The target is shikimate kinase from Planctomycetota, and the sequence used here may be only one domain of it.

Target sequence: MNLTLIGYRGTGKTSAGKLLAHQLGWSFVDTDVLIVERAAMTIKEIFAAEGEAGFRDRESAVITDVCARNNTVISAGGGAILRPQNVAAMKNAGPVVWLQADADTLWQRISADAATTANRPNLTAAGGVAEIKELLAKRTPLYAAAADHTLNVATLSVDEVVAALMKIARPSR

Starting binder, a 70-residue minibinder: DEIDYSKFSKPQLEFLKEVLKDYIMDKLDEILDAKQKKKKEKYRKLFLELYDIQDDNPEEFEKFIKKLNQ

A model of the two together, with the target as the first chain:
Amino acid sequence: MNLTLIGYRGTGKTSAGKLLAHQLGWSFVDTDVLIVERAAMTIKEIFAAEGEAGFRDRESAVITDVCARNNTVISAGGGAILRPQNVAAMKNAGPVVWLQADADTLWQRISADAATTANRPNLTAAGGVAEIKELLAKRTPLYAAAADHTLNVATLSVDEVVAALMKIARPSR
Amino acid sequence: DEIDYSKFSKPQLEFLKEVLKDYIMDKLDEILDAKQKKKKEKYRKLFLELYDIQDDNPEEFEKFIKKLNQ
């Protein structure tokens, strides 16, 4: 059995996934890291040589491979859910857990200092960066549809996220 | 009406850069029609230009977003 973490950047998939794997005695894989390792190319280099389709094809190949493993926590790249075959592979391999947060929550958390962030503009509010609103509006329903479980990271600490993931990976009765 | 990018922290500008990469990749994935070759070339060029933007230079982000919307 595997457990796959999905969600947008800054939700803590890699950090929570590493801690979960360590507690389970499982392997951990970040799919973007594995794409780079297998290609022996950076994402910029893959894109320059093979375009966007080349990156997506390499992403799907990595998803297929890691989902065929066992006892693995998978941190899936934020765009992995864009292809239905990737979602099917992840769900067939085990629970898919969406680490959820809205863009404004992520934006404020990224600043490290609450007093400093109190004076900063919201990213997605009126007059915000429209491209980011559009991206999140398109991707959020896809994360929701792909997920077997949802954890709202805005209301949970990393330790609380890992505890909830442990219950999903090892249900007691 | 206009975003003051100088108010964003360095980690926020780093996050913005990564979101813009994702945005452009999604736009490229949506362009299936060969008749939109010019639009596809625009987005491919912009994707590579993002790697040259300095994470501590808000003016570069403002210029880039203006190009993206042209």

Nothing here has been tested at the bench: the structures, the contacts and every effect on binding are a model's predictions.

Trial 1 puts tryptophan in place of Tyr23, on the binder's first helix, and leucine in place of Ile65, on its third. The pair leaves the predicted hold of the binder on the target looser than that of the current lead, which at this point is the starting design. Tyr23 rests against the target's Glu131 and Glu134. Tryptophan stays against both and adds a hydrogen bond to Glu134, so the local picture looks no poorer. Ile65 has only a marginal contact with the target's Val129 and Glu131, and leucine has no steady one. Elsewhere, Gln12 loses its hydrogen bond to the backbone of the target's Trp107, and Asp22 loses its hydrogen bond to the target's Tyr8. Those losses may explain the result, but the trial can't say which substitution causes them. The starting design stays in the lead.

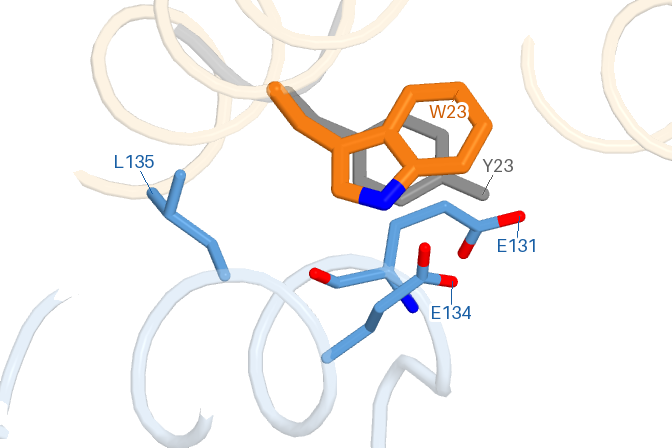
Trial 1, tryptophan in place of Tyr23, near the target's Glu131, Glu134 and Leu135; the old side chain is gray, the new one orange and the target's residues blue. Here and below, any dashes link polar atoms that lie close in one sampled model; the discussion ignores those that don't recur across predictions.

Trial 2 changes two acids on the first helix: valine in place of Asp22 and phenylalanine in place of Asp26. With this pair, the binder likely ranks far below the current lead. Asp22 hydrogen-bonds to the target's Tyr8 and forms a salt bridge with its Arg9, while Asp26 forms salt bridges with Arg56 and Arg139. Valine keeps only a contact with Tyr8. Phenylalanine finds plenty to touch, including the target's Leu82, Leu135 and Tyr143, but the whole binder shifts in its predicted pose. A likely reason is that uncharged side chains can't pair with the target's arginines. Both acids are kept.

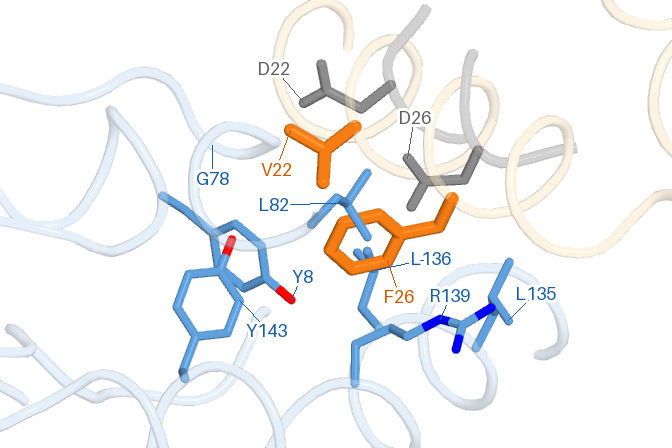
Trial 2, valine in place of Asp22 and phenylalanine in place of Asp26, near the target's Tyr8, Leu82, Leu135, Arg139 and Tyr143.

Trial 3 places glutamate in place of Asp22 and leucine in place of Tyr51, which sits on the second helix. Think of this pair as a large predicted downgrade to binding. Glutamate has the same charge as aspartate but a longer side chain, and here it settles elsewhere: its salt bridge is now with the target's Arg139, and the links to Tyr8 and Arg9 are gone. Leu51 still rests on the target's Lys44, as the tyrosine did. The extra length at position 22 may be what costs the binder, though the two changes aren't separated. The lead is unchanged.

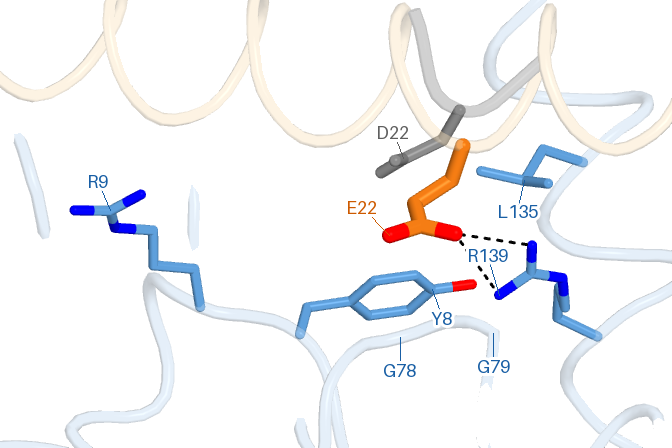
Trial 3, glutamate in place of Asp22, near the target's Tyr8, Arg9, Leu135 and Arg139.

Trial 4 puts alanine in place of Phe15 and glutamate in place of Tyr23, both on the first helix. The thing to know about this pair is that it is predicted to weaken the interaction with the target severely. In the lead, Phe15 nestles among the target's Tyr8, Arg9, Trp107 and Ile110, and Tyr23 lies against Glu131 and Glu134. The model can't place the new binder reliably, so there are no new contacts to read. Still, alanine gives up most of a large aromatic side chain, and glutamate brings negative charge towards two target glutamates, so either could plausibly hurt. Neither goes forward.

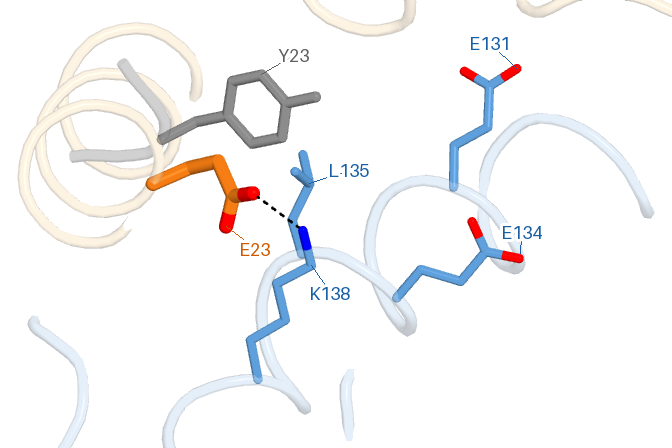
Trial 4, glutamate in place of Tyr23, near the target's Glu131, Glu134, Leu135 and Lys138.

Trial 5 places alanine in place of Val19, on the first helix, and arginine in place of Asn69, near the end of the third. The pair leaves the binder's hold on the target tighter than the current lead's, by prediction. Val19 touches the target's Tyr8 and Ile132; the smaller alanine keeps only Ile132. Asn69 hydrogen-bonds to the target's Glu131, whereas arginine lies against that residue and forms a salt bridge with it. Opposite charges meeting at position 69 may well help, but the trial doesn't isolate that change from the one at 19. Both substitutions are carried forward, and this design becomes the current lead.

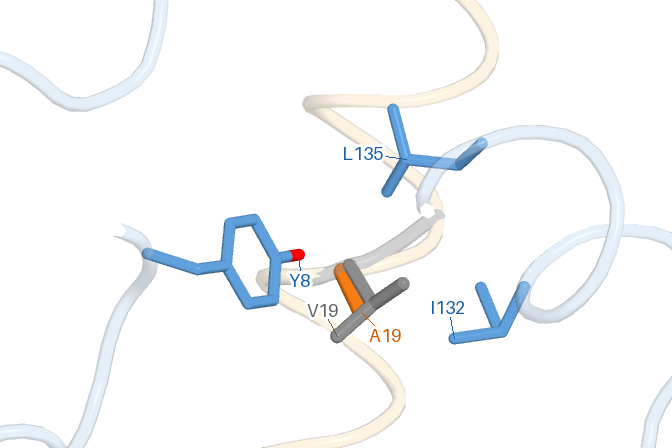
Trial 5, alanine in place of Val19, near the target's Tyr8, Ile132 and Leu135.

Trial 6 combines alanine in place of Phe15 with glutamine in place of Tyr23. With these changes, the binder likely ranks far below the current lead. Phe15 now also reaches the target's Leu123, and Tyr23 hydrogen-bonds to Glu134 as well as resting on it. Again the model settles on no dependable position for the altered binder. Glutamine carries no charge, so repulsion from the target's glutamates can't be the explanation this time; the loss of aromatic bulk at one or both positions is a reasonable suspect. The lead stands.

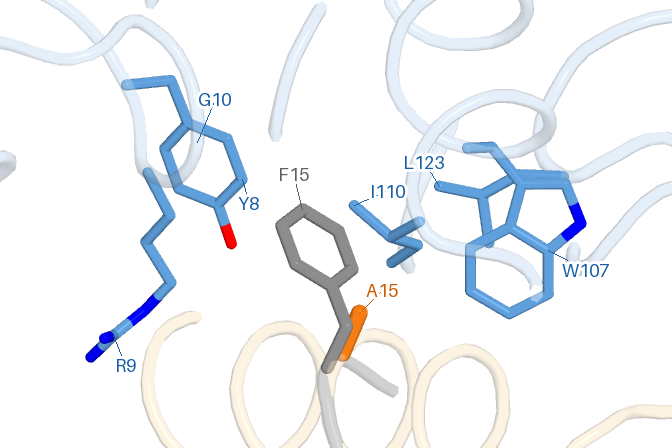
Trial 6, alanine in place of Phe15, laid onto the earlier design's pose, near the target's Tyr8, Arg9, Trp107, Ile110 and Leu123.

Trial 7 puts methionine in place of Ala19 and tyrosine in place of Leu68, on the third helix. Think of the pair as a predicted downgrade to binding. On contacts alone this is a surprise. Methionine reaches the target's Tyr8, Ile132, Leu135 and Leu136, where alanine touches only Ile132, and Tyr68 stays against Glu131 just as the leucine did. The contacts don't explain the drop. Ala19 and Leu68 both stay.

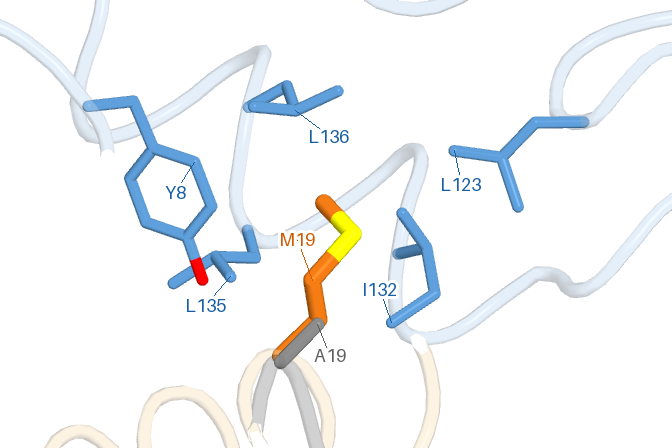
Trial 7, methionine in place of Ala19, near the target's Tyr8, Ile132, Leu135 and Leu136.

Trial 8 places tyrosine in place of Asp29, on the first helix, and glycine in place of the binder's Phe47, on the second. The thing to know about this pair is that it is predicted to strengthen the interaction with the target. Asp29 forms a salt bridge with the target's Arg56. Tyrosine gives that up, lies against the target's Glu52 and Leu82, and hydrogen-bonds to the backbone of Leu82. The binder's Phe47 rests on the target's own Phe47, and glycine scarcely reaches it. Some charge pairs elsewhere also disappear, including the one between Glu18 and the target's Arg9. The tyrosine's new contacts may outweigh these losses, but the trial can't divide the credit. Both changes are kept, giving a new current lead.

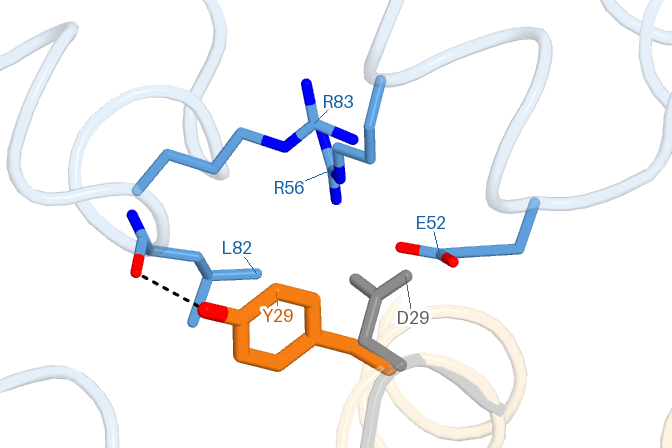
Trial 8, tyrosine in place of Asp29, near the target's Glu52, Arg56, Leu82 and Arg83.

Trial 9 puts phenylalanine in place of Leu28 and leucine in place of Glu30, both on the first helix. The pair leaves the binder's predicted hold on the target much looser than the current lead's. Leu28 sits against the target's Phe47 and Glu52, and phenylalanine keeps only Glu52. Glu30 forms a salt bridge with the target's Lys138, although it also lies close to the like-charged Glu134; leucine has little contact with Lys138. Tyr29 loses its hydrogen bond to the backbone of Leu82 too. Losing a charge pair that leucine can't replace probably contributes. Neither change is kept.

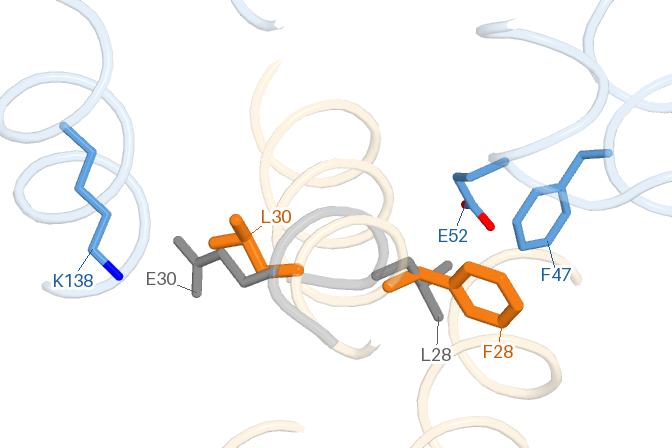
Trial 9, phenylalanine in place of Leu28 and leucine in place of Glu30, near the target's Phe47, Glu52 and Lys138.

Trial 10 places tyrosine in place of Phe8, in the binder's leading loop, and threonine in place of Asp22. With both, the binder likely ranks far below the current lead. Phe8 lies against the target's Trp107 and Pro121. Tyrosine keeps Trp107, loses Pro121 and gains a hydrogen bond to the backbone of Gly128. Threonine has no charge to offer Arg9, and it drops Tyr8 as well, touching Leu136 and Arg139 instead. The missing salt bridge is a likely part of the cost. Phe8 and Asp22 remain.

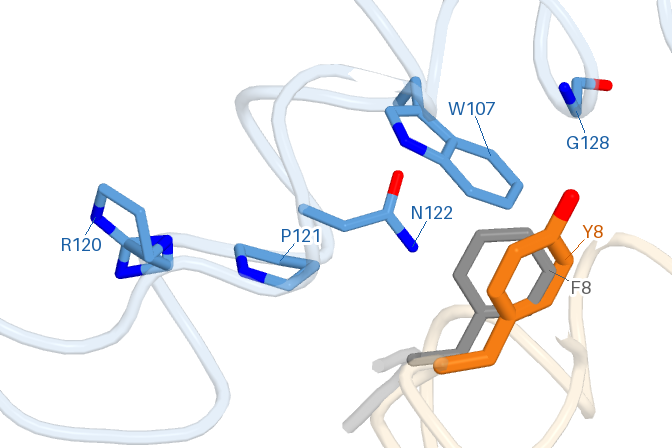
Trial 10, tyrosine in place of Phe8, near the target's Trp107, Pro121 and Gly128.

Trial 11 puts alanine in place of Pro11, at the start of the first helix, and lysine in place of Tyr23. Think of this pair as a large predicted downgrade to binding. Lysine does what its charge suggests, forming salt bridges with the target's Glu131 and Glu134. Alanine, however, has only a faint contact with Ile110, where proline rests firmly. The backbone hydrogen bond from Lys7 to the target's Arg120 also goes, as does the bond from Gln12 to the backbone of Trp107. The new salt bridges apparently don't make up for these losses. The lead is unchanged.

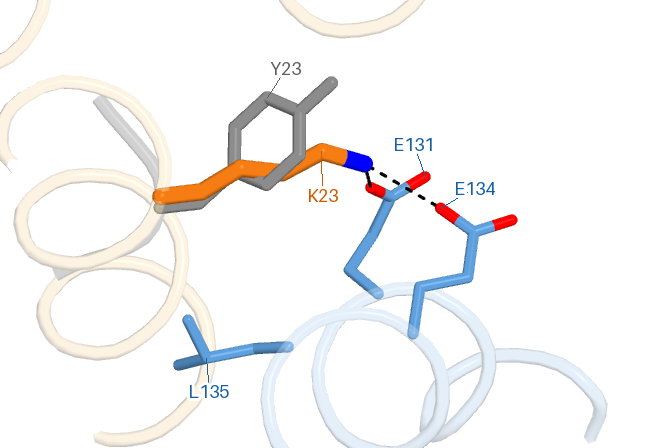
Trial 11, lysine in place of Tyr23, near the target's Glu131, Glu134 and Leu135.

Trial 12 places glutamate in place of Phe15 and phenylalanine in place of Ile65. The thing to know about this pair is that it is predicted to weaken the interaction with the target severely. Glutamate pairs with the target's Arg9 and still touches Ile110, but it loses Tyr8, Trp107 and Leu123. Phe65, by contrast, gains firmer contact with Val129 and Glu131. That makes position 15 the likelier source of the trouble, since a charged side chain is a poor stand-in for an aromatic one among largely greasy neighbors. Phe15 and Ile65 stay.

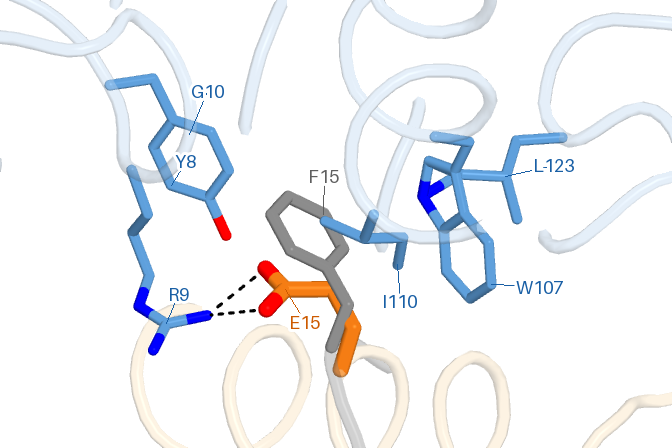
Trial 12, glutamate in place of Phe15, near the target's Tyr8, Arg9, Trp107, Ile110 and Leu123.

Trial 13 combines tyrosine in place of Phe8 with glutamine in place of Tyr23. By prediction, the pair leaves the binder's hold on the target much looser than the current lead's. No reliable arrangement emerges, so the new contacts can't be described. What is at stake is Phe8's place against Trp107 and Pro121, and Tyr23's contact and hydrogen bond with the target's glutamates. Glutamine lacks tyrosine's aromatic ring, which may matter here. Neither substitution is adopted.

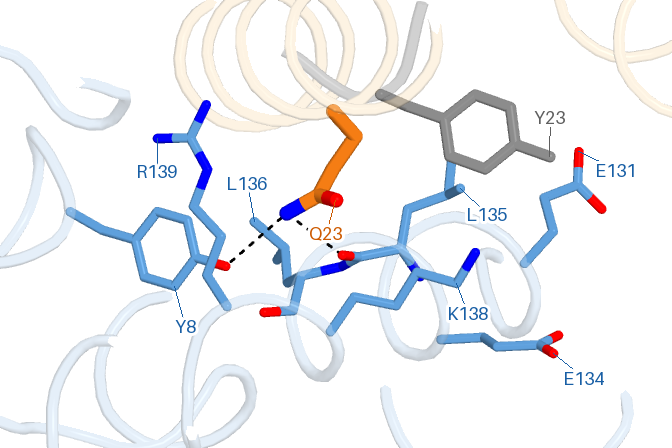
Trial 13, glutamine in place of Tyr23, near the target's Glu131, Glu134 and Leu135.

Trial 14 puts lysine in place of Leu28 and glutamine in place of Tyr51. With this pair, the binder likely ranks far below the current lead. Once more the model offers no trustworthy pose. Leu28 normally sits against the target's Phe47 and Glu52, and Tyr51 against Lys44. Lysine could in principle pair with Glu52, but its charge is a poor match for the greasy Phe47, which may be the larger effect. Leu28 and Tyr51 are retained.

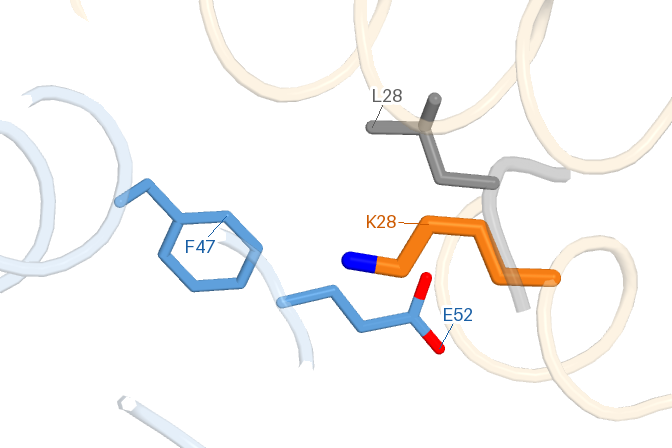
Trial 14, lysine in place of Leu28, near the target's Phe47 and Glu52.

Trial 15 places glutamate in place of Asp22 and asparagine in place of Arg69, returning position 69 to its starting residue. Think of the pair as a large predicted downgrade to binding. The pose is too uncertain to show where the new side chains go. Asparagine is uncharged, so it can't form the salt bridge that Arg69 makes with the target's Glu131, and glutamate is again longer than the aspartate that serves Tyr8 and Arg9. Either change could be responsible. The lead holds.

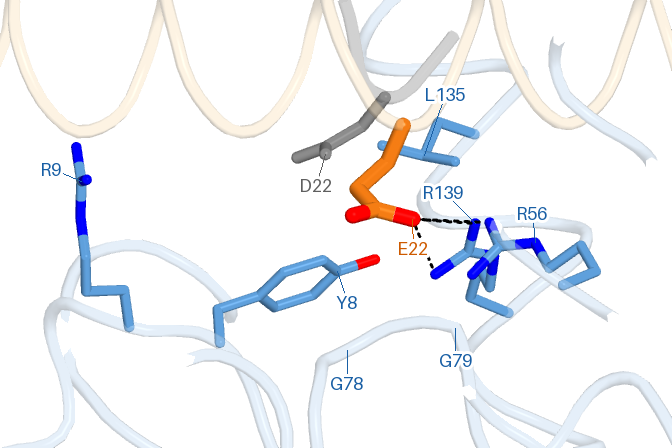
Trial 15, glutamate in place of Asp22, near the target's Tyr8, Arg9, Leu135 and Arg139.

Trial 16 puts tryptophan in place of Phe8 and lysine in place of Arg69. The thing to know about this pair is that it is predicted to weaken the interaction with the target. Tryptophan keeps Trp107 and Pro121 and adds Val129. Lysine keeps the salt bridge with Glu131 but loses the broader contact arginine makes there, and Leu16 lets go of Trp107. These are modest changes, and they don't clearly account for the result. Phe8 and Arg69 stay.

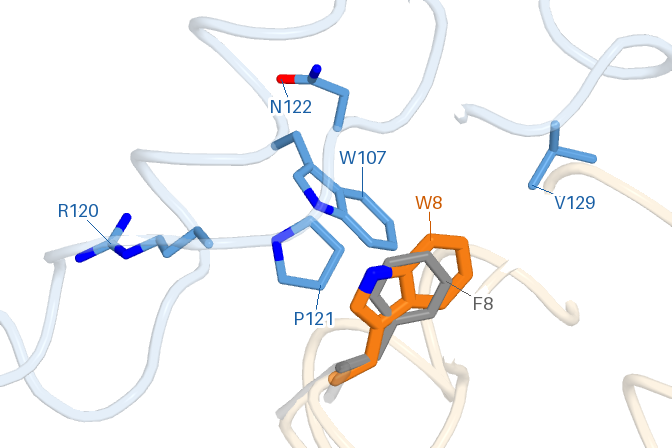
Trial 16, tryptophan in place of Phe8, near the target's Trp107, Pro121 and Val129.

The best design overall is therefore the one from trial 8. It carries alanine at 19, tyrosine at 29, glycine at 47 and arginine at 69, and it is predicted to bind better than the start.

Final binder: DEIDYSKFSKPQLEFLKEALKDYIMDKLYEILDAKQKKKKEKYRKLGLELYDIQDDNPEEFEKFIKKLRQ

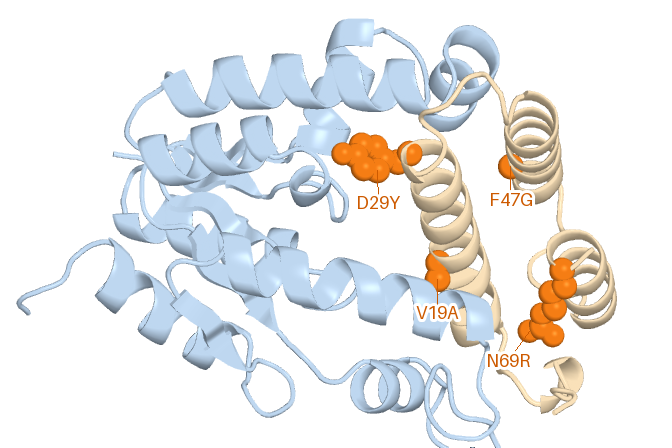
The whole final complex, with the target in pale blue, the binder in pale orange and the side chains that differ from the start as orange spheres.

What does this target want from a binder? The predictions favor a first helix that does most of the work. Position 15 calls for a large aromatic side chain among Tyr8, Trp107, Ile110 and Leu123; alanine and glutamate there both accompany severe losses. Position 8 seems to prefer phenylalanine, as neither tyrosine nor tryptophan improves on it. Position 22 favors aspartate, short and negative, facing Tyr8 and Arg9; valine, threonine and even glutamate all appear in much weaker designs. Tyrosine is the best residue tried at 23, beside Glu131 and Glu134, and leucine the best at 28, against Phe47.

Around these, a small residue at 19 and an arginine at 69, facing Glu131, belong to the best design, as do Tyr29 and Gly47. The things to avoid are trading away acids that face the target's Arg9, Arg139 or Lys138, putting charge where Phe15 or Leu28 sits, and assuming that more contact means better binding, since the methionine at 19 shows otherwise. Because every trial changes two positions at once, these are leanings for single positions, not proofs.